# Changing a minibinder against a Lactococcus ribosomal-family protein

The target was the ribosomal protein eL8/eL30/eS12/Gadd45 domain-containing protein from Lactococcus.

Target sequence: MTEITEFNKTKLLNALGMAKKAGKIVTGEELVIKSIQAERARLVFVAHDGAENLIKRMTDKTTYYEIPMIDTFSTAELSHAIGSERKVIAVQDKGFAKKMESLMK

Starting binder: NHEGDSPEERRRRRRRRLRRMIRRRRQQIAIAERYAGDPERYRAAYIEFWRENGIVKTSAPLYEELVEMLRDLQRRLRQ

Predicted starting complex, target first:
């Protein structure tokens, strides 16, 4: 299992905040599922402390459409990064998504 | 990029993509079968499969969901 360092964790959450400011994210289960199905989502975040069925649905959707998914952050961490309470987030920009994914290596 | 392609070229690209997806689901199903009864080893192998394909994953689907995905993809390929 790949583990993210605290330093890279901070960088990743900052990049998520920047993606939000740039208007490159959608949040909430309905909009994220639509983004995945439309093949606009490039990376999905799901809070590890979210409901079990939420995590299952996101895992299934991102598997089917072959979208990267990160579920190593809490609701608190994701919410702080984007300035509102959210358990699921889709990044809709390749550049931001690739940068974030590189921090997981 | 689909702009400018003939209908036949779009259909050919769609079919290649579906075949790749089917191949990947079959490989993932094989991983789940190999590690049946060992959820942690299954999860680790599933994540490694995607890492080798350049895709970050941190959770794995249930075996039954992989089978349902495969059936759906096969149906789409026949359309």
């Amino acid at each position: 299992m790949t583990e993210i360092t605290e330093f890279n964790k901070t960088k990743l959450l900052n990049a998520l905040g920047m993606a939000k400011k740039a208007g490159k994210i959608v949040t909430g289960e309905e909009l994220v599922i639509k983004s995945i199905q439309a093949e606009r989502a490039r990376l999905v975040f799901v809070a590890h402390d979210g409901a079990e069925n939420l995590i299952k649905r996101m895992t299934d959707k991102t598997t089917y459409y072959e979208i990267p998914m990160i579920d190593t952050f809490s609701t608190a961490e994701l919410s702080h990064a984007i300035g509102s309470e959210r358990k699921v987030i889709a990044v809709q920009d390749k550049g931001f998504a690739k940068k974030m994914e590189s921090l997981m290596k | 990029n689909h702009e400018g392609d003939s209908p036949e070229e779009r259909r050919r690209r769609r079919r290649r993509r579906l075949r790749r997806m089917i191949r990947r689901r079959r490989q993932q199903i094989a991983i789940a079968e190999r590690y049946a009864g060992d959820p942690e080893r299954y999860r680790a192998a599933y994540i490694e499969f995607w890492r080798e394909n350049g895709i970050v994953k941190t959770s794995a689907p249930l075996y039954e969901e992989l089978v349902e995905m495969l059936r759906d993809l096969q149906r789409r390929l026949r359309q």

All structures and shifts in binding described here were computed, and none was checked by experiment.

Step 1. With E40L/V56G present, the binder's predicted hold loosened greatly. Position 40 made no lasting contact as either residue. V56, in the binder's loop, had packed against target E101 and M104 and formed a backbone hydrogen bond with target M69, whereas glycine only grazed the surface. Losing a side chain and gaining flexibility probably unsettled the loop, though V56G was not tested alone. The starting design remained the reference.

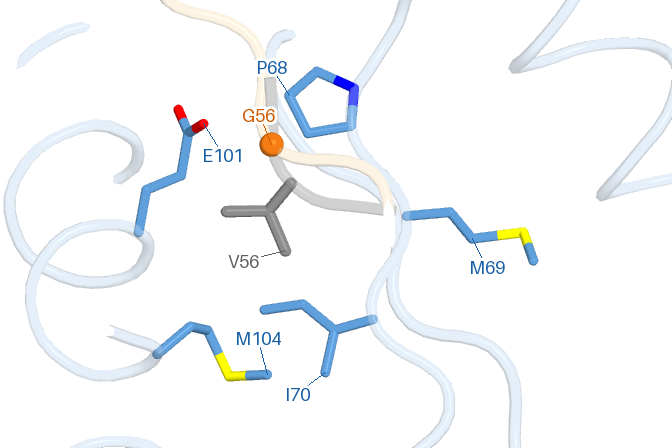
V56G near target M69, E101 and M104, with the old side chain gray, the new one orange and target residues blue. These views use one predicted model apiece and draw its polar contacts as dashes; the text counts only contacts that most of the models share.

Step 2. Against the reference, R24E/K57Q/P61I was predicted to make a far poorer binder. No reliable bound structure emerged. R24, on helix 1, had formed a salt bridge with target E66, which glutamate would be expected to repel. In the loop, K57 had hydrogen-bonded to target T62 and I67, and P61 had rested on target T59 and T63. Any of the three changes could have been responsible, and none was kept.

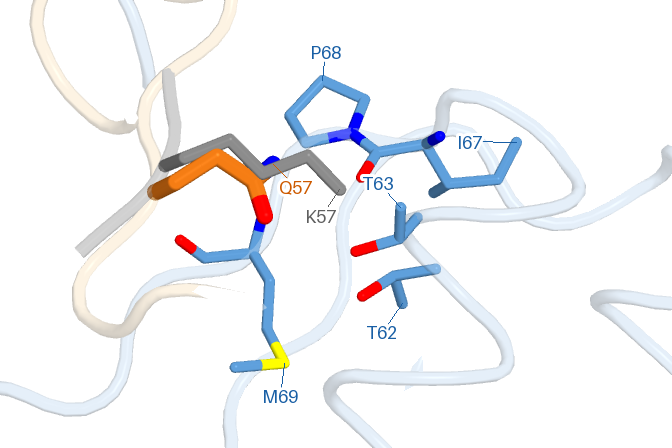
K57Q laid onto the earlier design's pose, near target T62, T63 and I67.

Step 3. The computed verdict on R19E/I55R was improved binding. Position 19 stayed out of contact. In the loop, I55 had packed on target E66 and P68; arginine still lay against P68 and added a salt bridge to target E101. Binder V56 also gained contacts with target I70 and E101, while K57 exchanged hydrogen-bond partners. A long, positive side chain plausibly suited this acidic neighborhood, although R19E may have contributed. This became the reference.

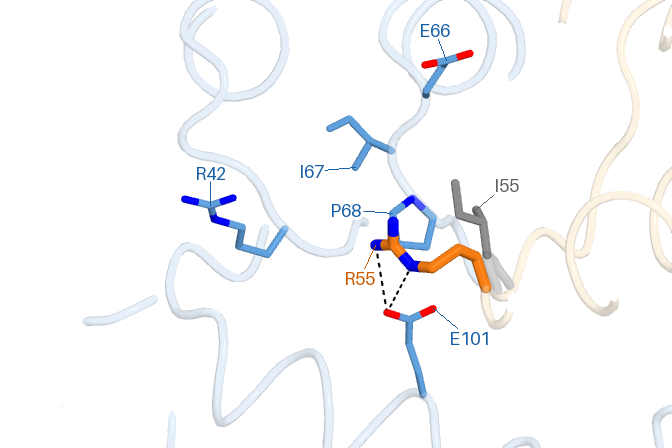
I55R beside target E66, P68 and E101.

Step 4. Introduced into the binder, R25H/A60N/P61Q gave a severely compromised predicted affinity. The modelled placement was too uncertain to show new contacts. R25, on helix 1, had bonded to the backbone of target T63 and Y64 and paired with target E66, a reach that shorter, mostly neutral histidine would struggle to match. In the loop, A60 had only skimmed the target, but replacing P61 removed a rigid packing residue. The changes were dropped.

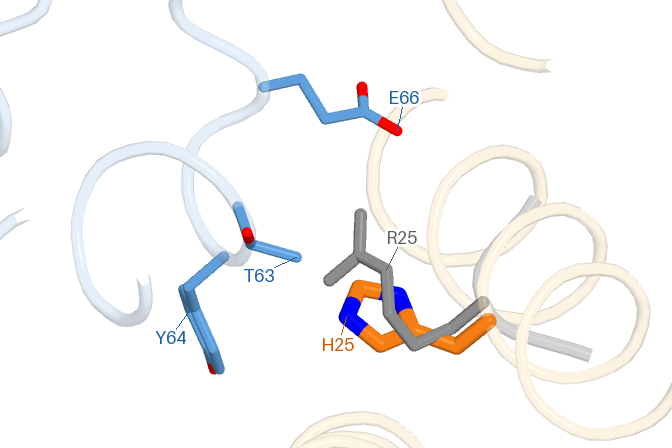
R25H superimposed on the earlier design's pose, beside target T63, Y64 and E66.

Step 5. Once E65I/L66Y was present, the predicted grip weakened sharply. No dependable complex was obtained. On helix 3, E65 had formed a salt bridge with target K56 while sitting near the like-charged target D60, and L66 had brushed target T63. Isoleucine could offer those charged residues no polar partner, and tyrosine added bulk, but the two effects could not be separated. The reference stood.

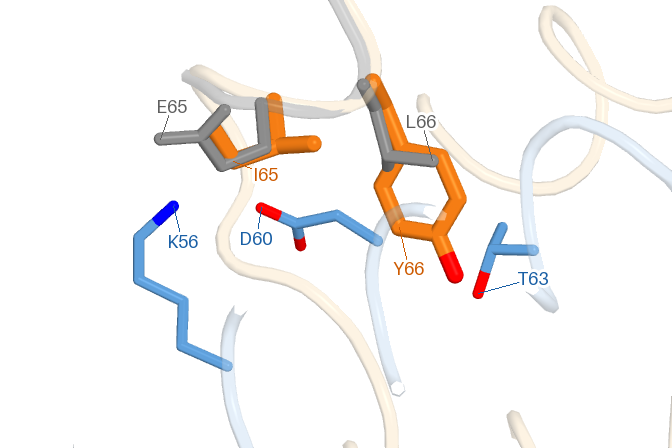
E65I/L66Y near target K56, D60 and T63.

Step 6. Compared with the reference, R17K was predicted to make a better binder. Both arginine and lysine at this helix 1 position formed a salt bridge with target E39, so the contacts did not explain the gain. The change was carried forward.

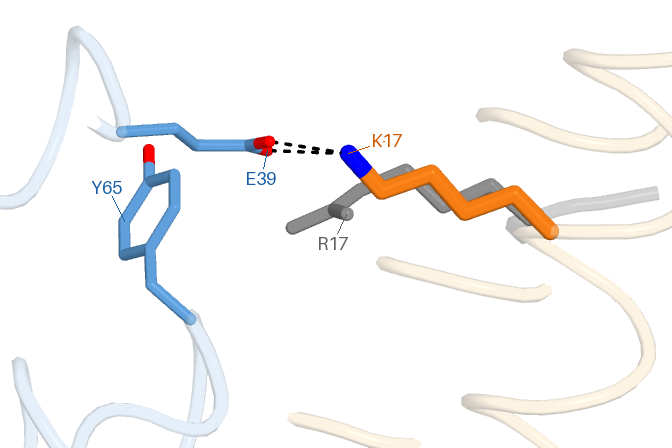
R17K near target E39 and Y65.

Step 7. For R25S/M69H, the computed verdict was greatly reduced binding. The binder could not be placed with confidence. Serine was probably too short to replace R25's bonds to the target backbone and E66. Binder M69, on helix 3, had nestled against target D60, T63 and Y64, a fit that a rigid, polar histidine ring might not reproduce. Neither change was retained.

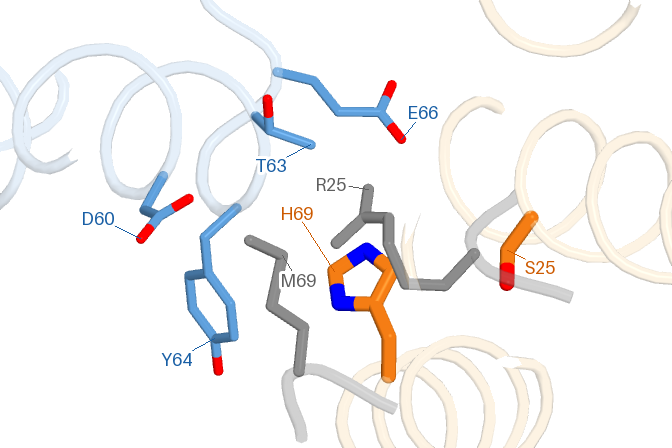
R25S/M69H beside target D60, T63, Y64 and E66.

Step 8. P61A/M69R left the binder with a badly compromised predicted affinity. Again there was no trustworthy structure. Binder P61 and M69 had both packed on target T63, from the loop and helix 3 respectively. Shrinking one and charging the other may have stripped that patch of its nonpolar cover, even though arginine might have paired with target D60. Both were discarded.

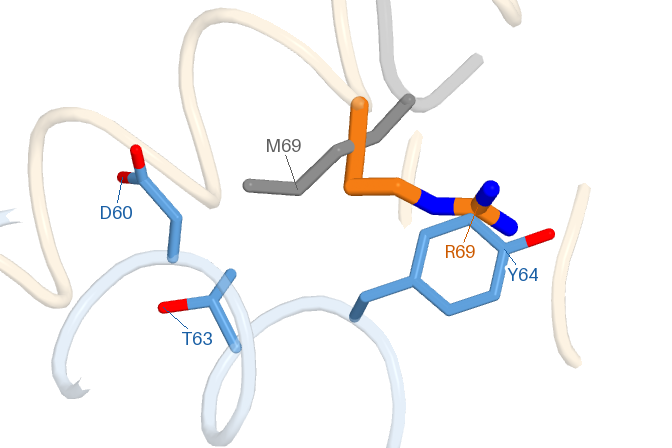
M69R laid onto the earlier design's pose, near target D60, T63 and Y64.

Step 9. With K17I/R24L in place, the modelled hold became much looser. No convincing binding arrangement was found. These helix 1 residues had formed salt bridges with target E39 and E66 respectively. Hydrocarbon side chains can make neither bridge, which probably accounted for the decline, though each position's share was unknown. The reference was unchanged.

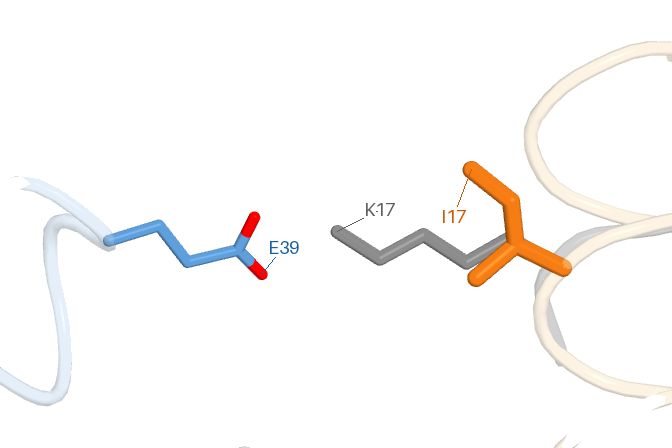
K17I overlaid on the earlier design's pose, beside target E39.

Step 10. Relative to the reference, K57M was predicted to make a poorer binder. The loop lysine had hydrogen-bonded to target T63 and the backbone of target T59, while packing on target T62, P68 and M69. Methionine lay against target E66 and I67 instead, and binder R25 and Y46 lost their hydrogen bonds to target T63. Since methionine is similarly long and flexible, this single change suggested that lysine's charged, hydrogen-bonding tip mattered. K57 stayed.

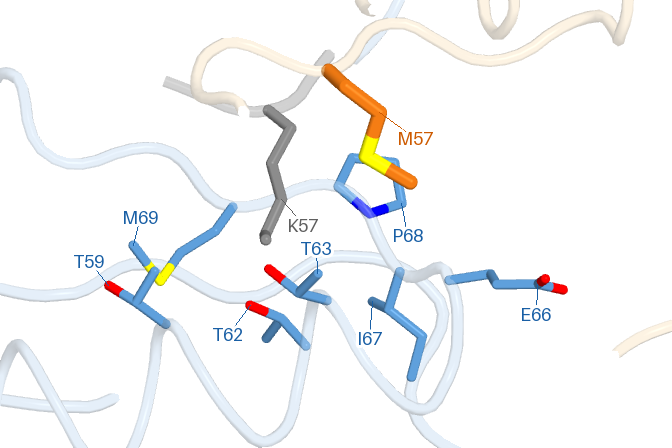
K57M among target T59, T62, T63, E66 and I67.

Step 11. The prediction for R43F/K57F/L73V was much reduced binding. Position 43, on helix 2, only grazed target M1 either way, and valine on helix 3 still packed on target Y64. The clearest difference was in the loop, where F57 rested on target E66, I67 and P68 without lysine's hydrogen bonds. This echoed step 10, although the other changes may have deepened the loss. All were set aside.

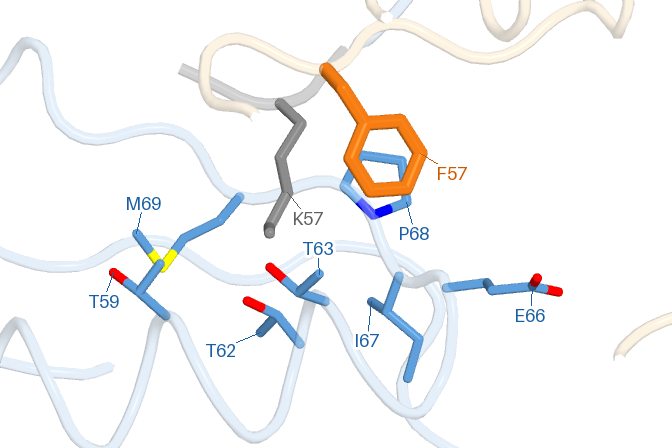
K57F among target T59, T63, E66, I67 and P68.

Step 12. Introduced together, Y46F/R55K/E65S gave an improved predicted affinity. On helix 2, F46 gave up tyrosine's hydrogen bond to target T63, and binder W50 now packed on that threonine. K55 stayed against target P68 but traded the salt bridge with target E101 for a hydrogen bond to the backbone of target E66. S65 lost the salt bridge with target K56, yet replaced a like-charge encounter with target D60 by a hydrogen bond. Relieving that repulsion was a plausible benefit, though no change was isolated. All three entered the reference.

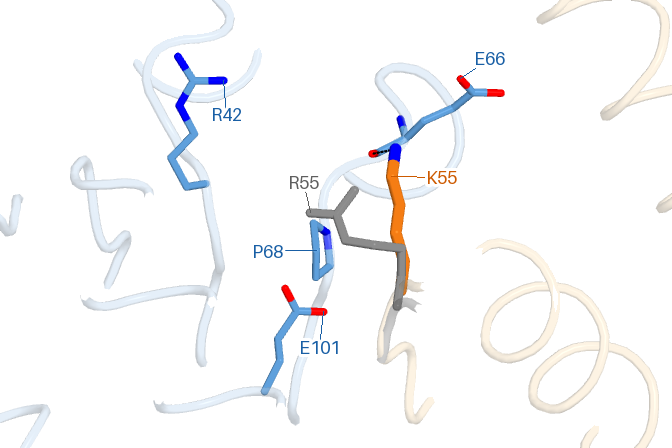
R55K near target E66, P68 and E101.

Step 13. When I47V/K57L was present, the binder's predicted hold slackened. V47, on helix 2, gained packing on target M1. L57, however, merely lay against target P68, where lysine had hydrogen-bonded to target T59, T62 and T63. As with methionine and phenylalanine, a nonpolar side chain seemed a poor match for these threonines. The pair was not kept.

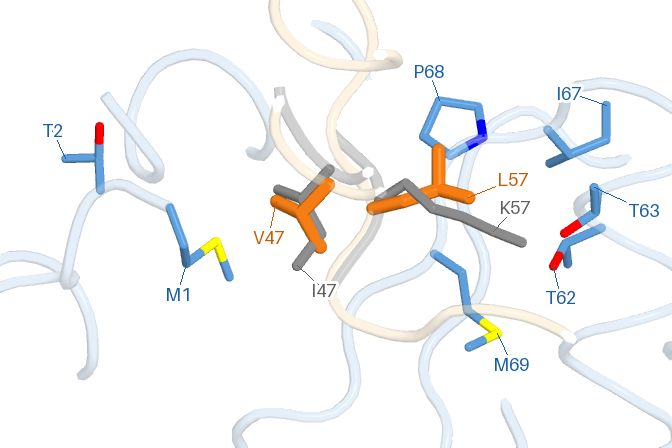
I47V/K57L near target M1, T62, T63 and P68.

Step 14. Against the reference, M21Q/S59N was predicted to leave binding about the same. On helix 1, Q21 made a hydrogen bond to the backbone of target Y64 that methionine had lacked, but binder R25 lost its own bond there. In the loop, S59 had bonded to target T59, whereas asparagine turned to target D71. Contacts appeared to be exchanged without net gain, and the reference stood.

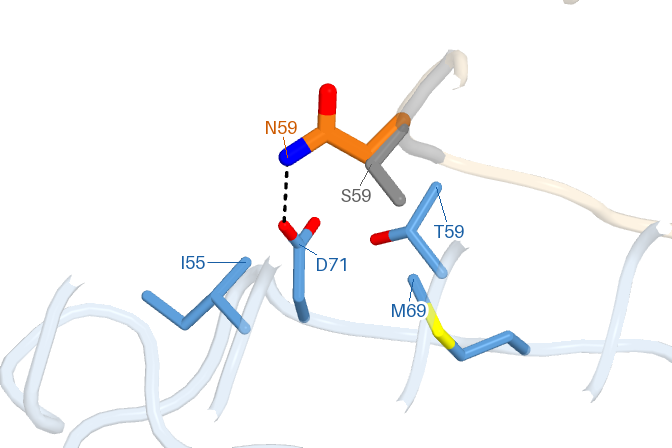
S59N near target T59 and D71.

Step 15. The computed verdict on K55L/T58Q/M69R was a steep fall in binding. The complex could not be modelled reliably. Loop residue T58 had hydrogen-bonded to target M69 and D71 and packed on target I70 and T72, a close fit that longer glutamine might disrupt. K55L removed a hydrogen-bonding tip, and binder M69R repeated a change from step 8. The cause could not be assigned, and none was adopted.

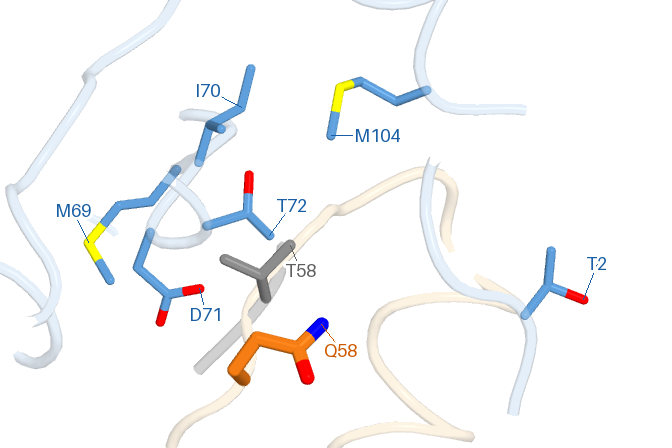
T58Q beside target M69, I70, D71 and T72.

Step 16. G54R/L66Y/R76W gave the binder a heavily compromised predicted affinity. Loop position 54 only skimmed target E101 as either residue. On helix 3, Y66 packed on target T63 more fully than leucine had, but W76 lost arginine's hydrogen bond to target Y64. Binder W50, V56 and T58 also lost contacts along target I67 to I70, suggesting that the added bulk had shifted the fit. These changes were dropped.

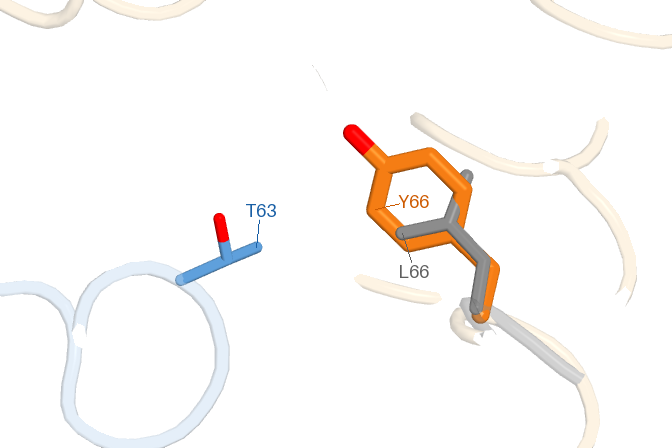
L66Y beside target T63.

The best design was the reference from step 12, which differed from the start by R17K/R19E/Y46F/I55K/E65S. It was predicted to bind far better, with a confidently modelled interface.

Final binder: NHEGDSPEERRRRRRRKLERMIRRRRQQIAIAERYAGDPERYRAAFIEFWRENGKVKTSAPLYESLVEMLRDLQRRLRQ

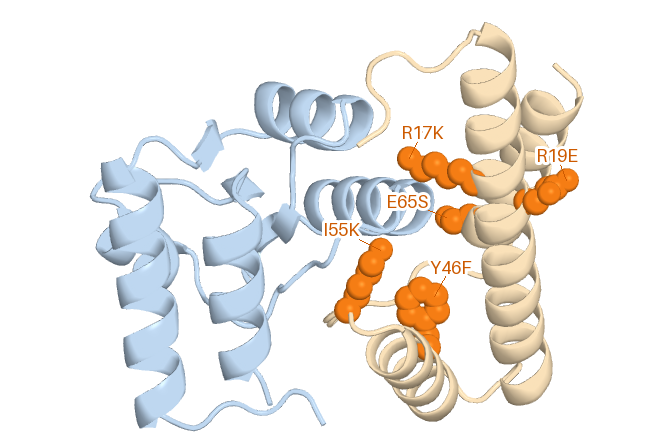
The whole final complex, with the target pale blue, the binder pale orange and side chains that differ from the start as orange spheres.

The predictions favored a binder loop fitted closely along the target, with compact V56 and T58 pairing with the backbone of target M69. They favored K57 facing the target's threonines, a positive residue at 55, and P61 resting on target T59 and T63. On helix 1, they favored positive side chains: K17 for target E39, and R24 and R25 for target E66. Around target T63 and Y64, the best design used packing from W50, M69 and L73, hydrogen bonds from D72 and R76, and a small, neutral, polar S65 beside target D60.

The clearest thing to avoid was a nonpolar residue at binder position 57. The predictions also disfavored removing helix 1's interface charges, putting glycine at 56, replacing P61 or binder M69, and placing tyrosine at 66, though that evidence came only from combined changes.